# Side chains at a minibinder's interface with a sulfurase

The target is a sulfurase from an Acidobacteriota bacterium.

Target sequence: MSGRVERIWLKRAKRGNMDEIREVRVEVGKGIVGNVDQGGWRQITIITQERWEELMRELGVSLDPSSRRANLLLSGVDLAHTGGRVLEVGNARLRVRGETRPCQLMEQTVPGLRGAMTRGWGGGAFAEVLTDGSIAVGNTARWVDEGSATCKP

Starting minibinder: GKMTKKERKKFYNKVKKKLRKKLIKLIDKKFKERGIKSKKFKKAVIAEVLKDLDRPMQDFIDHDDPNFSMNHVISDFEDIIDNLLR

Folding the sequences together gives this model.
């Protein structure tokens, strides 16, 4: 069972526009080459197409997913409560670290959006880059069971 | 106002002590709930979780994360712990 990369955005400056592009390089310990956010805990942010569509139907609006300002839009994966798991996207491996929680800006964009996003990791996930690689629109996304745990009895 | 880098580091060290204690208690609770008795495995899980502890705190120091919250950090680690124990 595998998912797919649907769209990719790059944030070149803090509070800057999200540039939609078709391919990015990722680097261990840094994140997406060219993205303003380098290093740290939140190297890449991810949302899913299915969850976004659910949010839009729930709220009765039609807002482009670029408004979430994430780096990756994936389909065919479920991000809810996946902290610590490893996702292979293209030829890169990413470790999910937590839920990307919506801020007040999301509520100002659409009333009720912030609240709806808090359920089931509706705001998306953030991740750390584990391997250098590249990620492109159309690449597969899949959970990597063999590489996910370092503590086994 | 925004804290200086030195002030953020002092806050980080204070918060890190509290977070460490809470995470060890949480791991102990999770082991009890699942009936897992291996002391060796518990030590390994504690070590793995505490290895990651510095990353969310370092983001606060380096980037002045306006969304920092102890409860949110604990919730993120709870999912990590649950997935380590699956």
């Amino acid at each position: 069972m595998s998912g797919r990369v649907e769209r990719i955005w790059l944030k070149r400056a803090k509070r800057g526009n999200m540039d939609e592009i078709r391919e990015v390089r990722v680097e261990v310990g840094k994140g997406i080459v060219g993205n303003v956010d380098q290093g740290g805990w939140r190297q890449i942010t991810i949302i899913t197409q299915e969850r976004w569509e659910e949010l839009m139907r729930e709220l009765g609006v039609s807002l482009d997913p670029s408004s979430r300002r994430a780096n990756l839009l994936l389909s065919g994966v479920d991000l809810a409560h996946t902290g610590g798991r490893v996702l292979e996207v293209g030829n890169a491996r990413l470790r999910v670290r937590g839920e990307t929680r919506p801020c007040q800006l999301m509520e100002q964009t659409v009333p009720g959006l912030r609240g709806a996003m808090t359920r089931g990791w509706g705001g998306g996930a953030f991740a750390e880059v584990l391997t250098d690689g590249s990620i492109a629109v159309g690449n597969t996304a899949r959970w990597v069971d063999e590489g996910s745990a370092t503590c086994k009895p | 106002g925004k804290m200086t880098k030195k002030e953020r580091k002092k806050f980080y060290n204070k918060v890190k002590k509290k977070l460490r204690k809470k995470l060890i208690k949480l791991i102990d609770k999770k082991f009890k709930e699942r009936g897992i008795k291996s002391k060796k495995f518990k030590k390994a899980v504690i070590a793995e979780v505490l290895k990651d502890l510095d990353r969310p705190m370092q983001d606060f120091i380096d980037h002045d994360d306006p969304n920092f919250s102890m409860n949110h950090v604990i919730s993120d680690f709870e999912d990590i712990i649950d997935n380590l124990l699956r």

All structures and binding effects described here were predicted by computation, and none was measured.

## Helix 3 and the neighbouring loop

The first variant carried p.Ile80Leu in the binder's helix 3, and predicted binding was reduced. Ile80 had rested against the target's Gly83, whereas the leucine variant could not be placed reliably on the target. The two side chains are equal in size but branch at different carbons, which suggested that shape mattered here. The starting design remained the current lead.

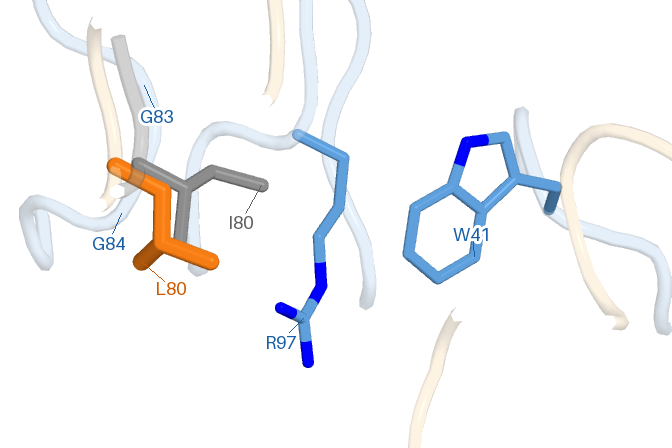
The p.Ile80Leu substitution, with the old side chain in gray, the new one in orange, and target residues Trp41, Gly83, Gly84 and Arg97 in blue. In every panel, a dashed line is a polar contact in that particular model; only those that persist from model to model count as bonds in the text.

With p.Ile80Gly at the same position, predicted affinity also decreased. No dependable binding arrangement emerged. Glycine removed the side chain that had met the target's Gly83, and it also tends to loosen helices, so either effect could have been responsible.

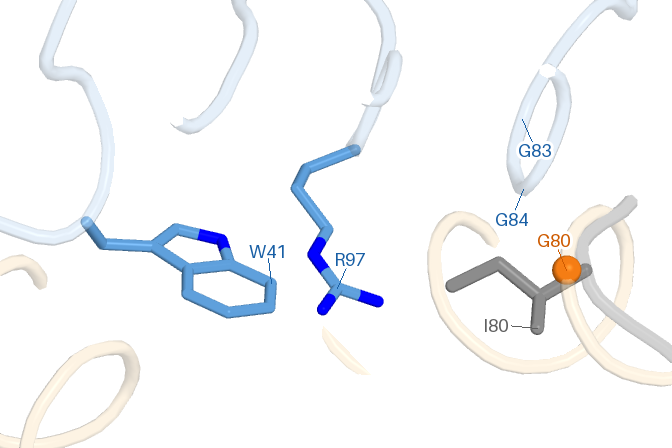
The p.Ile80Gly substitution beside target residues Trp41, Gly83, Gly84 and Arg97.

Combining p.Val45Ala in helix 2 with p.Ile80Ala made the modelled interaction much weaker. The binder's Val45 had made no lasting target contact, and the variant's placement was uncertain. Shortening the side chain that faced the target's Gly83 was a plausible cause, but its effect could not be separated from that of trimming Val45.

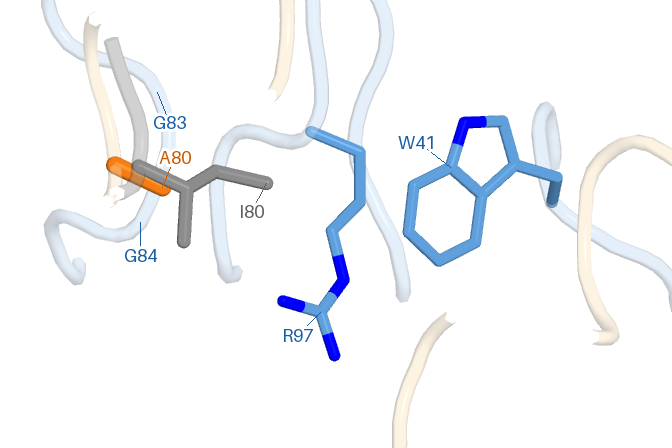
The p.Ile80Ala substitution, laid onto the earlier design's pose, with target residues Trp41, Gly83, Gly84 and Arg97.

The next variant paired p.His72Leu with p.Asp76His, both in helix 3, and predicted binding was greatly reduced. His72 had leaned against the target's Arg101 and formed a backbone hydrogen bond with it. Asp76 had lain against the target's Gly98 and formed a salt bridge with the same arginine. Histidine cannot supply that negative charge, which may have contributed, although there was no trustworthy complex to inspect.

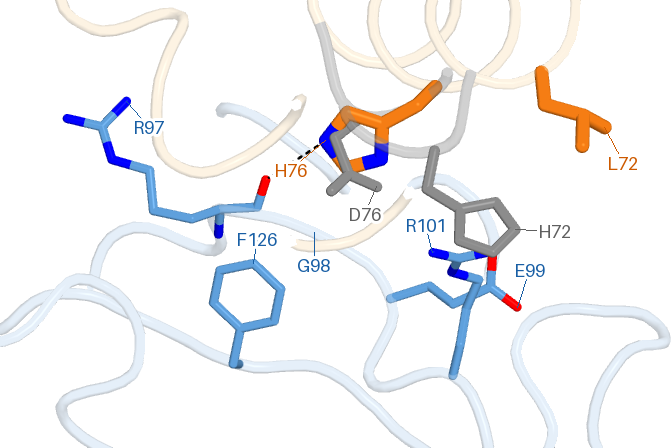
The p.His72Leu and p.Asp76His substitutions near target residues Arg97, Gly98, Glu99 and Arg101.

In the loop before helix 3, p.His63Trp left predicted binding essentially unchanged. His63 had only grazed the target's Lys14, and tryptophan found no consistent partner. The larger ring apparently had nothing to bury itself against, and it was not kept.

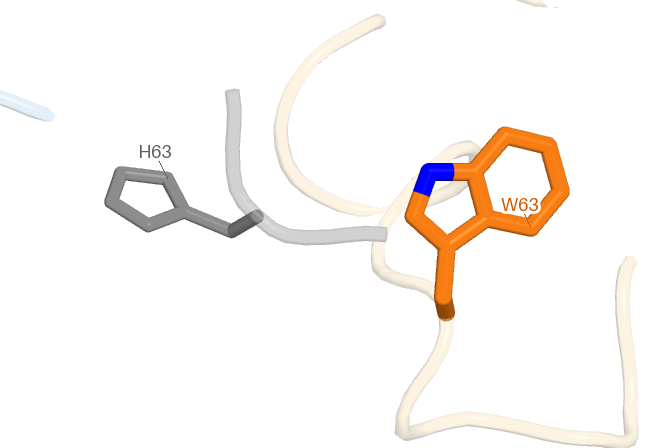
The p.His63Trp substitution, with the old binder laid onto the new pose and no target residue close enough to draw.

Near the end of helix 3, p.Asn83Ser decreased predicted affinity sharply. Asn83 had hydrogen-bonded to the backbone of the target's His81 and Gly83 while lying against its Arg85. The serine variant gave no reliable complex. Serine can form hydrogen bonds too, but it may have been too short to reach those partners.

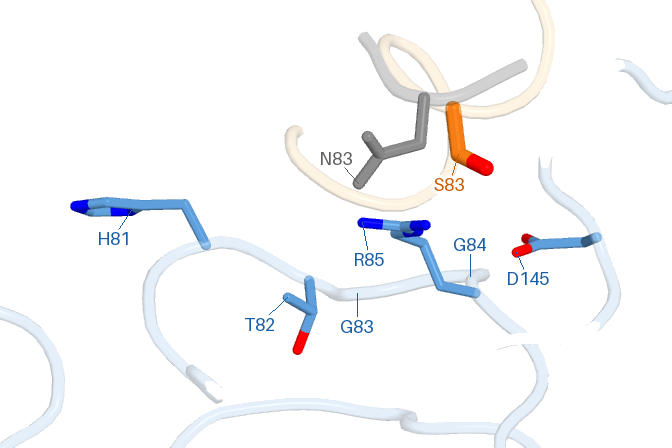
The p.Asn83Ser substitution beside the target stretch from His81 to Arg85.

A variant with p.Asp79Arg, one helical turn earlier, was expected to be a much weaker binder. Asp79 had sat against the target's His81 and hydrogen-bonded to it, while the arginine variant's position on the target was unresolved. A long, positive side chain probably could not reproduce the contact made by a short, negative one. The starting design was still the current lead.

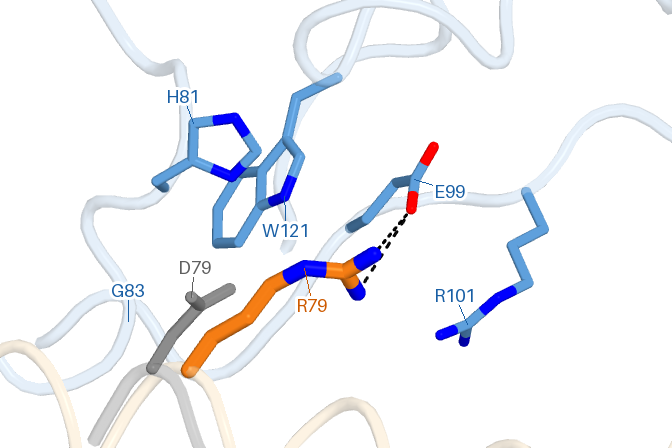
The p.Asp79Arg substitution with target residues His81, Gly83, Glu99, Arg101 and Trp121.

## Helix 2 and the rim near the target's tail

After p.Leu84Ile in helix 3, predicted affinity stayed about the same. Leu84 had brushed Cys151 in the target's C-terminal tail, and isoleucine made fuller contact with it. Elsewhere, the binder's Asn67 gained a hydrogen bond to the target's Arg114, but the binder's Asp52 lost its contact with target Trp41 and its salt bridge with target Arg97. These changes may have cancelled out, and Leu84 was retained.

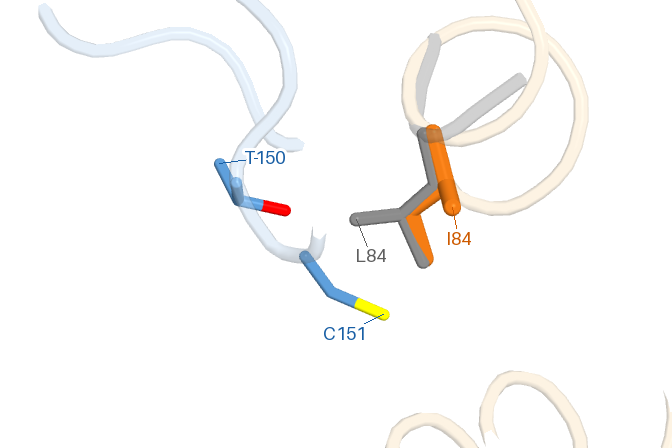
The p.Leu84Ile substitution beside target residues Thr150 and Cys151.

The helix 2 substitution p.Ala44Gln made no appreciable difference to the modelled interaction. Alanine had no regular target partner, and the longer glutamine only just reached the target's Cys151 and Pro153. The binder's Phe77 and Leu84 also settled against target Trp41 and Cys151, respectively. The added contacts brought no evident benefit, and the variant was set aside.

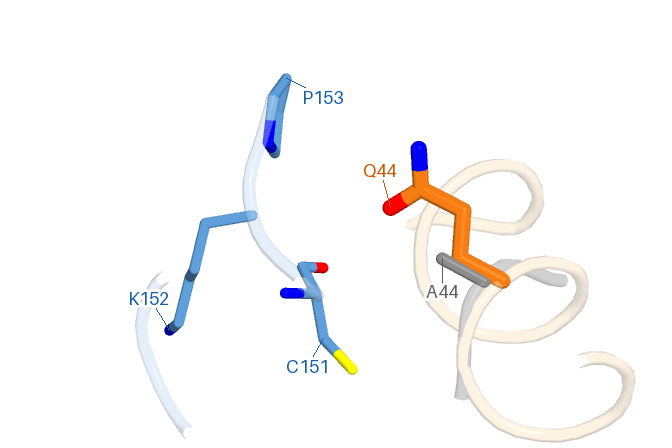
The p.Ala44Gln substitution near target residues Cys151, Lys152 and Pro153.

Further along helix 2, p.Phe60Tyr greatly improved predicted binding. Neither ring touched the target consistently, so direct contacts did not explain the gain. Elsewhere, binder Asp59 came against target Arg42, and binder Asp65 formed a salt bridge with target Arg114. Less favorably, binder Asp76 approached the like-charged target Glu99, and binder Asp52 lost its hold on target Trp41 and Arg97. The added hydroxyl may have acted indirectly, by altering how the binder sat. This variant became the current lead.

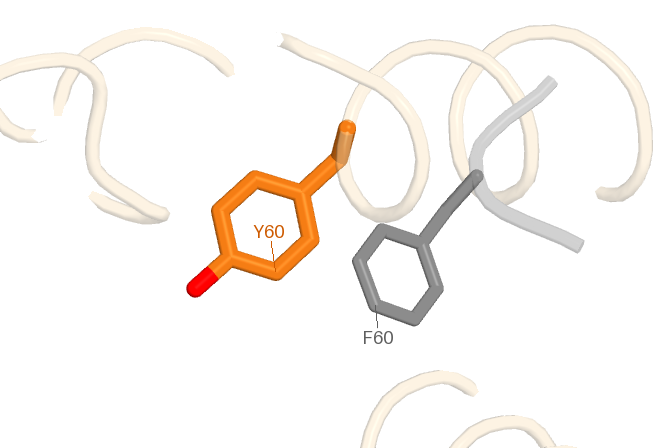
The p.Phe60Tyr substitution, with the old binder laid onto the new pose and no target residue close enough to draw.

On the Tyr60 background, p.Ala44Met left predicted affinity roughly level. Ala44 had made a glancing contact with the target's Cys151, and methionine made no persistent one. Together with the glutamine result, this suggested that position 44 contributed little to the interface. Alanine stayed.

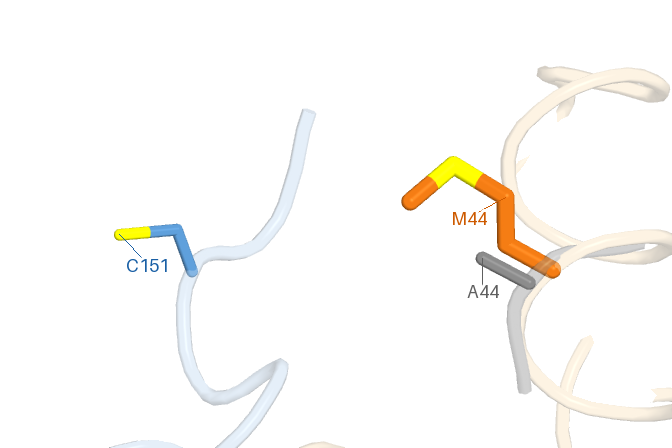
The p.Ala44Met substitution with the target's Cys151.

## The binder's loop and helix 3 beside the target's arginines

When p.Asn67Phe in the loop was combined with p.Asn83Glu, the modelled interaction became far weaker. Asn67 had lightly touched the target's Arg114, and Asn83 had bonded to the target backbone at His81 and Gly83. The variant could not be positioned with confidence. Glutamate cannot donate hydrogen bonds as asparagine does, and phenylalanine put a bulky nonpolar group in a polar loop, so either could have been at fault.

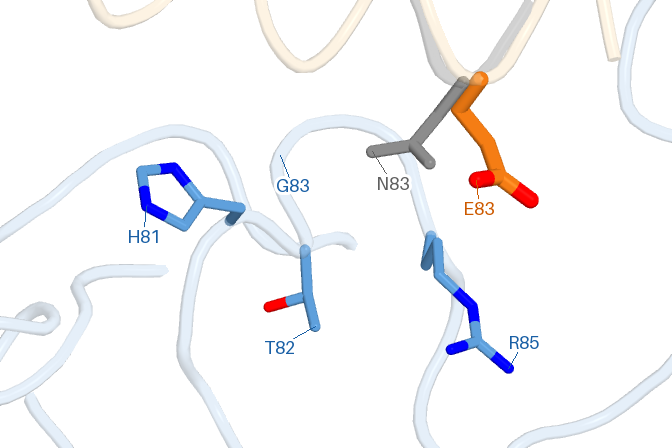
The p.Asn83Glu substitution, laid onto the earlier design's pose, with target residues His81, Thr82, Gly83 and Arg85.

Tried alone, p.His72Leu greatly reduced predicted binding. Leucine still lay against the target's Arg101, but the backbone hydrogen bond to that residue disappeared. Binder Ile80 also lost contact with target Arg97, and easing the close approach of binder Asp76 to target Glu99 did not compensate. Histidine therefore seemed to help align helix 3 in a way that nonpolar contact alone could not.

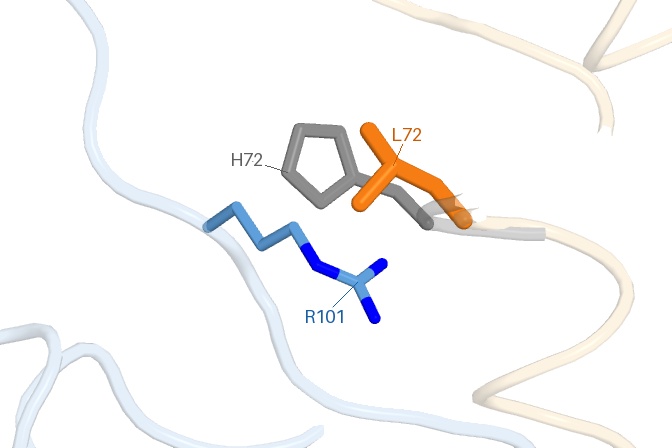
The p.His72Leu substitution beside the target's Arg101.

With p.Asn67Asp, predicted affinity increased. The faint contact between Asn67 and the target's Arg114 became a salt bridge. Aspartate has nearly the same shape as asparagine, so the gain most likely came from placing a negative charge within reach of the arginine. The current lead now carried Tyr60 and Asp67.

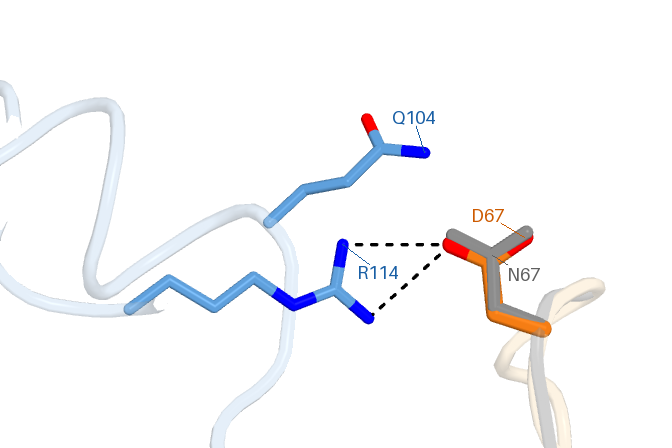
The p.Asn67Asp substitution with target residues Gln104 and Arg114.

## Around the target's Trp41 and Gly84

A variant joining p.Pro56Ala in helix 2 with p.Asn83His in helix 3 was expected to be a stronger binder. Ala56 kept proline's contact with the target's Trp41. His83 stayed against target Arg85, but exchanged asparagine's hydrogen bonds for new ones to the target's Glu146 and the backbone of Gly84, on which it also rested.

The binder shifted as well. Its Asp52 regained target Trp41 and Arg97, and its Asp59 lay against target Gly39 instead of Arg42. Its Asp65 lost the salt bridge with target Arg114, and its Asp76 no longer crowded the charge of target Glu99. Alanine suits a helix better than proline, and histidine reaches further than asparagine, but neither could be credited alone. Both entered the current lead.

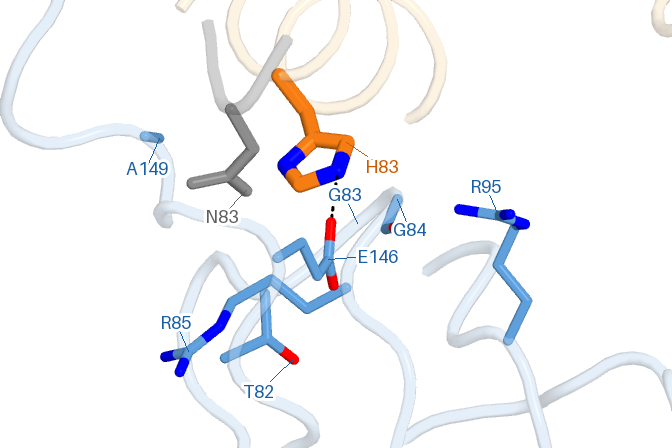
The p.Asn83His substitution among target residues including Gly83, Gly84, Arg85 and Glu146.

Pairing p.Asp76Gly with p.Ile80Tyr weakened the modelled interaction. Asp76 had formed a salt bridge with the target's Arg101 and a hydrogen bond to its Glu99 backbone, whereas glycine merely skimmed target Gly83, Arg97 and Gly98. Tyr80 lay against target Gly84 and Arg95, giving up isoleucine's contacts with Trp41, Gly83 and Arg97. Binder His72 switched its hydrogen bonding from target Arg101 to Glu99, while binder Asp67 and Ser69 engaged Arg101. These replacements apparently did not repay the losses, and neither substitution was kept.

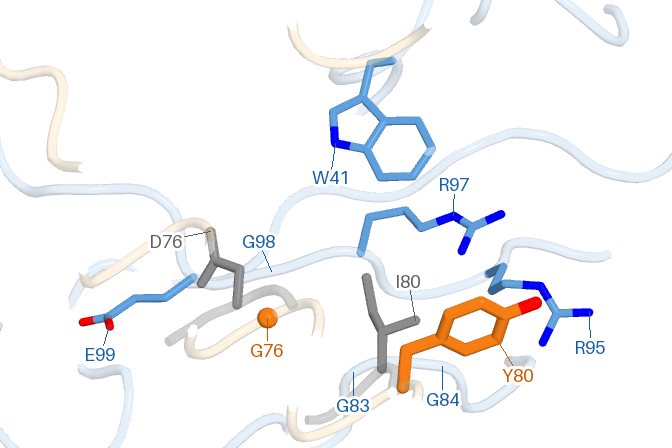
The p.Asp76Gly and p.Ile80Tyr substitutions with target residues including Trp41, Gly84, Arg95, Arg97 and Glu99.

In helix 2, p.Ala56Leu caused a large decrease in predicted affinity. Leucine still touched the target's Trp41, but binder Arg55 and Asp59 lost their hydrogen bonds to the target backbone at Gly40 and Trp41, respectively. Asp59 also parted from target Gly39. Leucine projects further than alanine or proline and probably held the helix away from this loop.

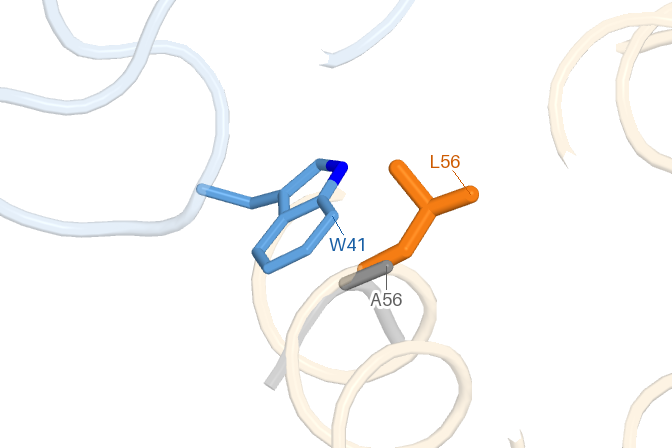
The p.Ala56Leu substitution beside the target's Trp41.

With p.His83Leu in helix 3, predicted binding was reduced. Leucine preserved the contacts with target Gly84 and Arg85, but its side chain could not hydrogen-bond to Gly84 or Glu146. Binder Ile80 also slipped away from target Arg97. Filling the space thus appeared to be only part of histidine's contribution, and His83 stayed.

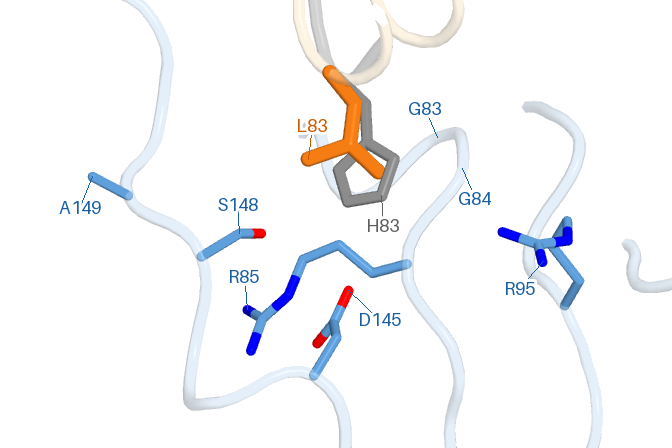
The p.His83Leu substitution near target residues including Gly83, Gly84, Arg85 and Arg95.

## The interface as a whole

The best design carried p.Pro56Ala, p.Phe60Tyr, p.Asn67Asp and p.Asn83His. It was expected to be a much stronger binder than the starting design, and its interface was modelled with confidence.

Final minibinder: GKMTKKERKKFYNKVKKKLRKKLIKLIDKKFKERGIKSKKFKKAVIAEVLKDLDRAMQDYIDHDDPDFSMNHVISDFEDIIDHLLR

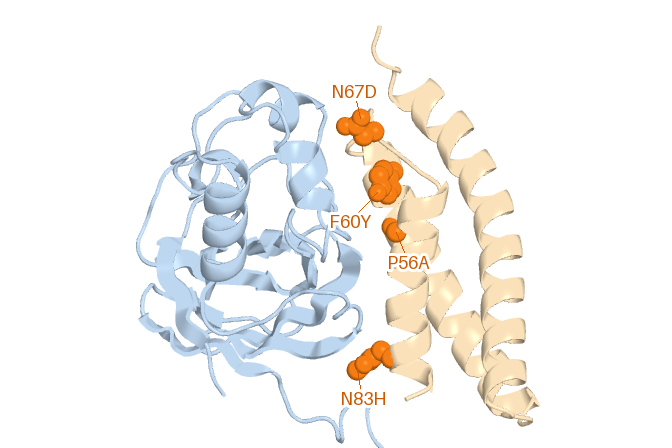
The whole final complex, with the target in pale blue, the binder in pale orange, and side chains that differ from the start as orange spheres.

The predictions favored a binder that closely surrounded the target's Trp41, using Asp52, Arg55, Ala56 and Asp59 from helix 2 and Phe77 and Ile80 from helix 3. A compact residue at 56 seemed to let Arg55 and Asp59 reach the target backbone, and isoleucine fared best of the residues tried at 80. Tyrosine was strongly preferred to phenylalanine at 60. It rested against the target's Arg42 in the final model, although that contact was absent when it was introduced.

The predictions also favored complementary charges, with binder Asp52, Asp67 and Asp76 facing target Arg97, Arg114 and Arg101, respectively. Of these, only Asp67 was tested in isolation. Binder Arg55 and Arg86 likewise paired with target Glu128 and Glu146. Along helix 3, the preferred polar residues were histidine at 72, aspartate at 79, and a hydrogen-bond donor with enough reach at 83, such as histidine or asparagine.

The choices to avoid, by these predictions, were leucine at binder positions 56, 72, 80 or 83, glycine at 80, serine at 83, and arginine at 79. Larger side chains at the peripheral positions 44 and 63 offered no predicted advantage.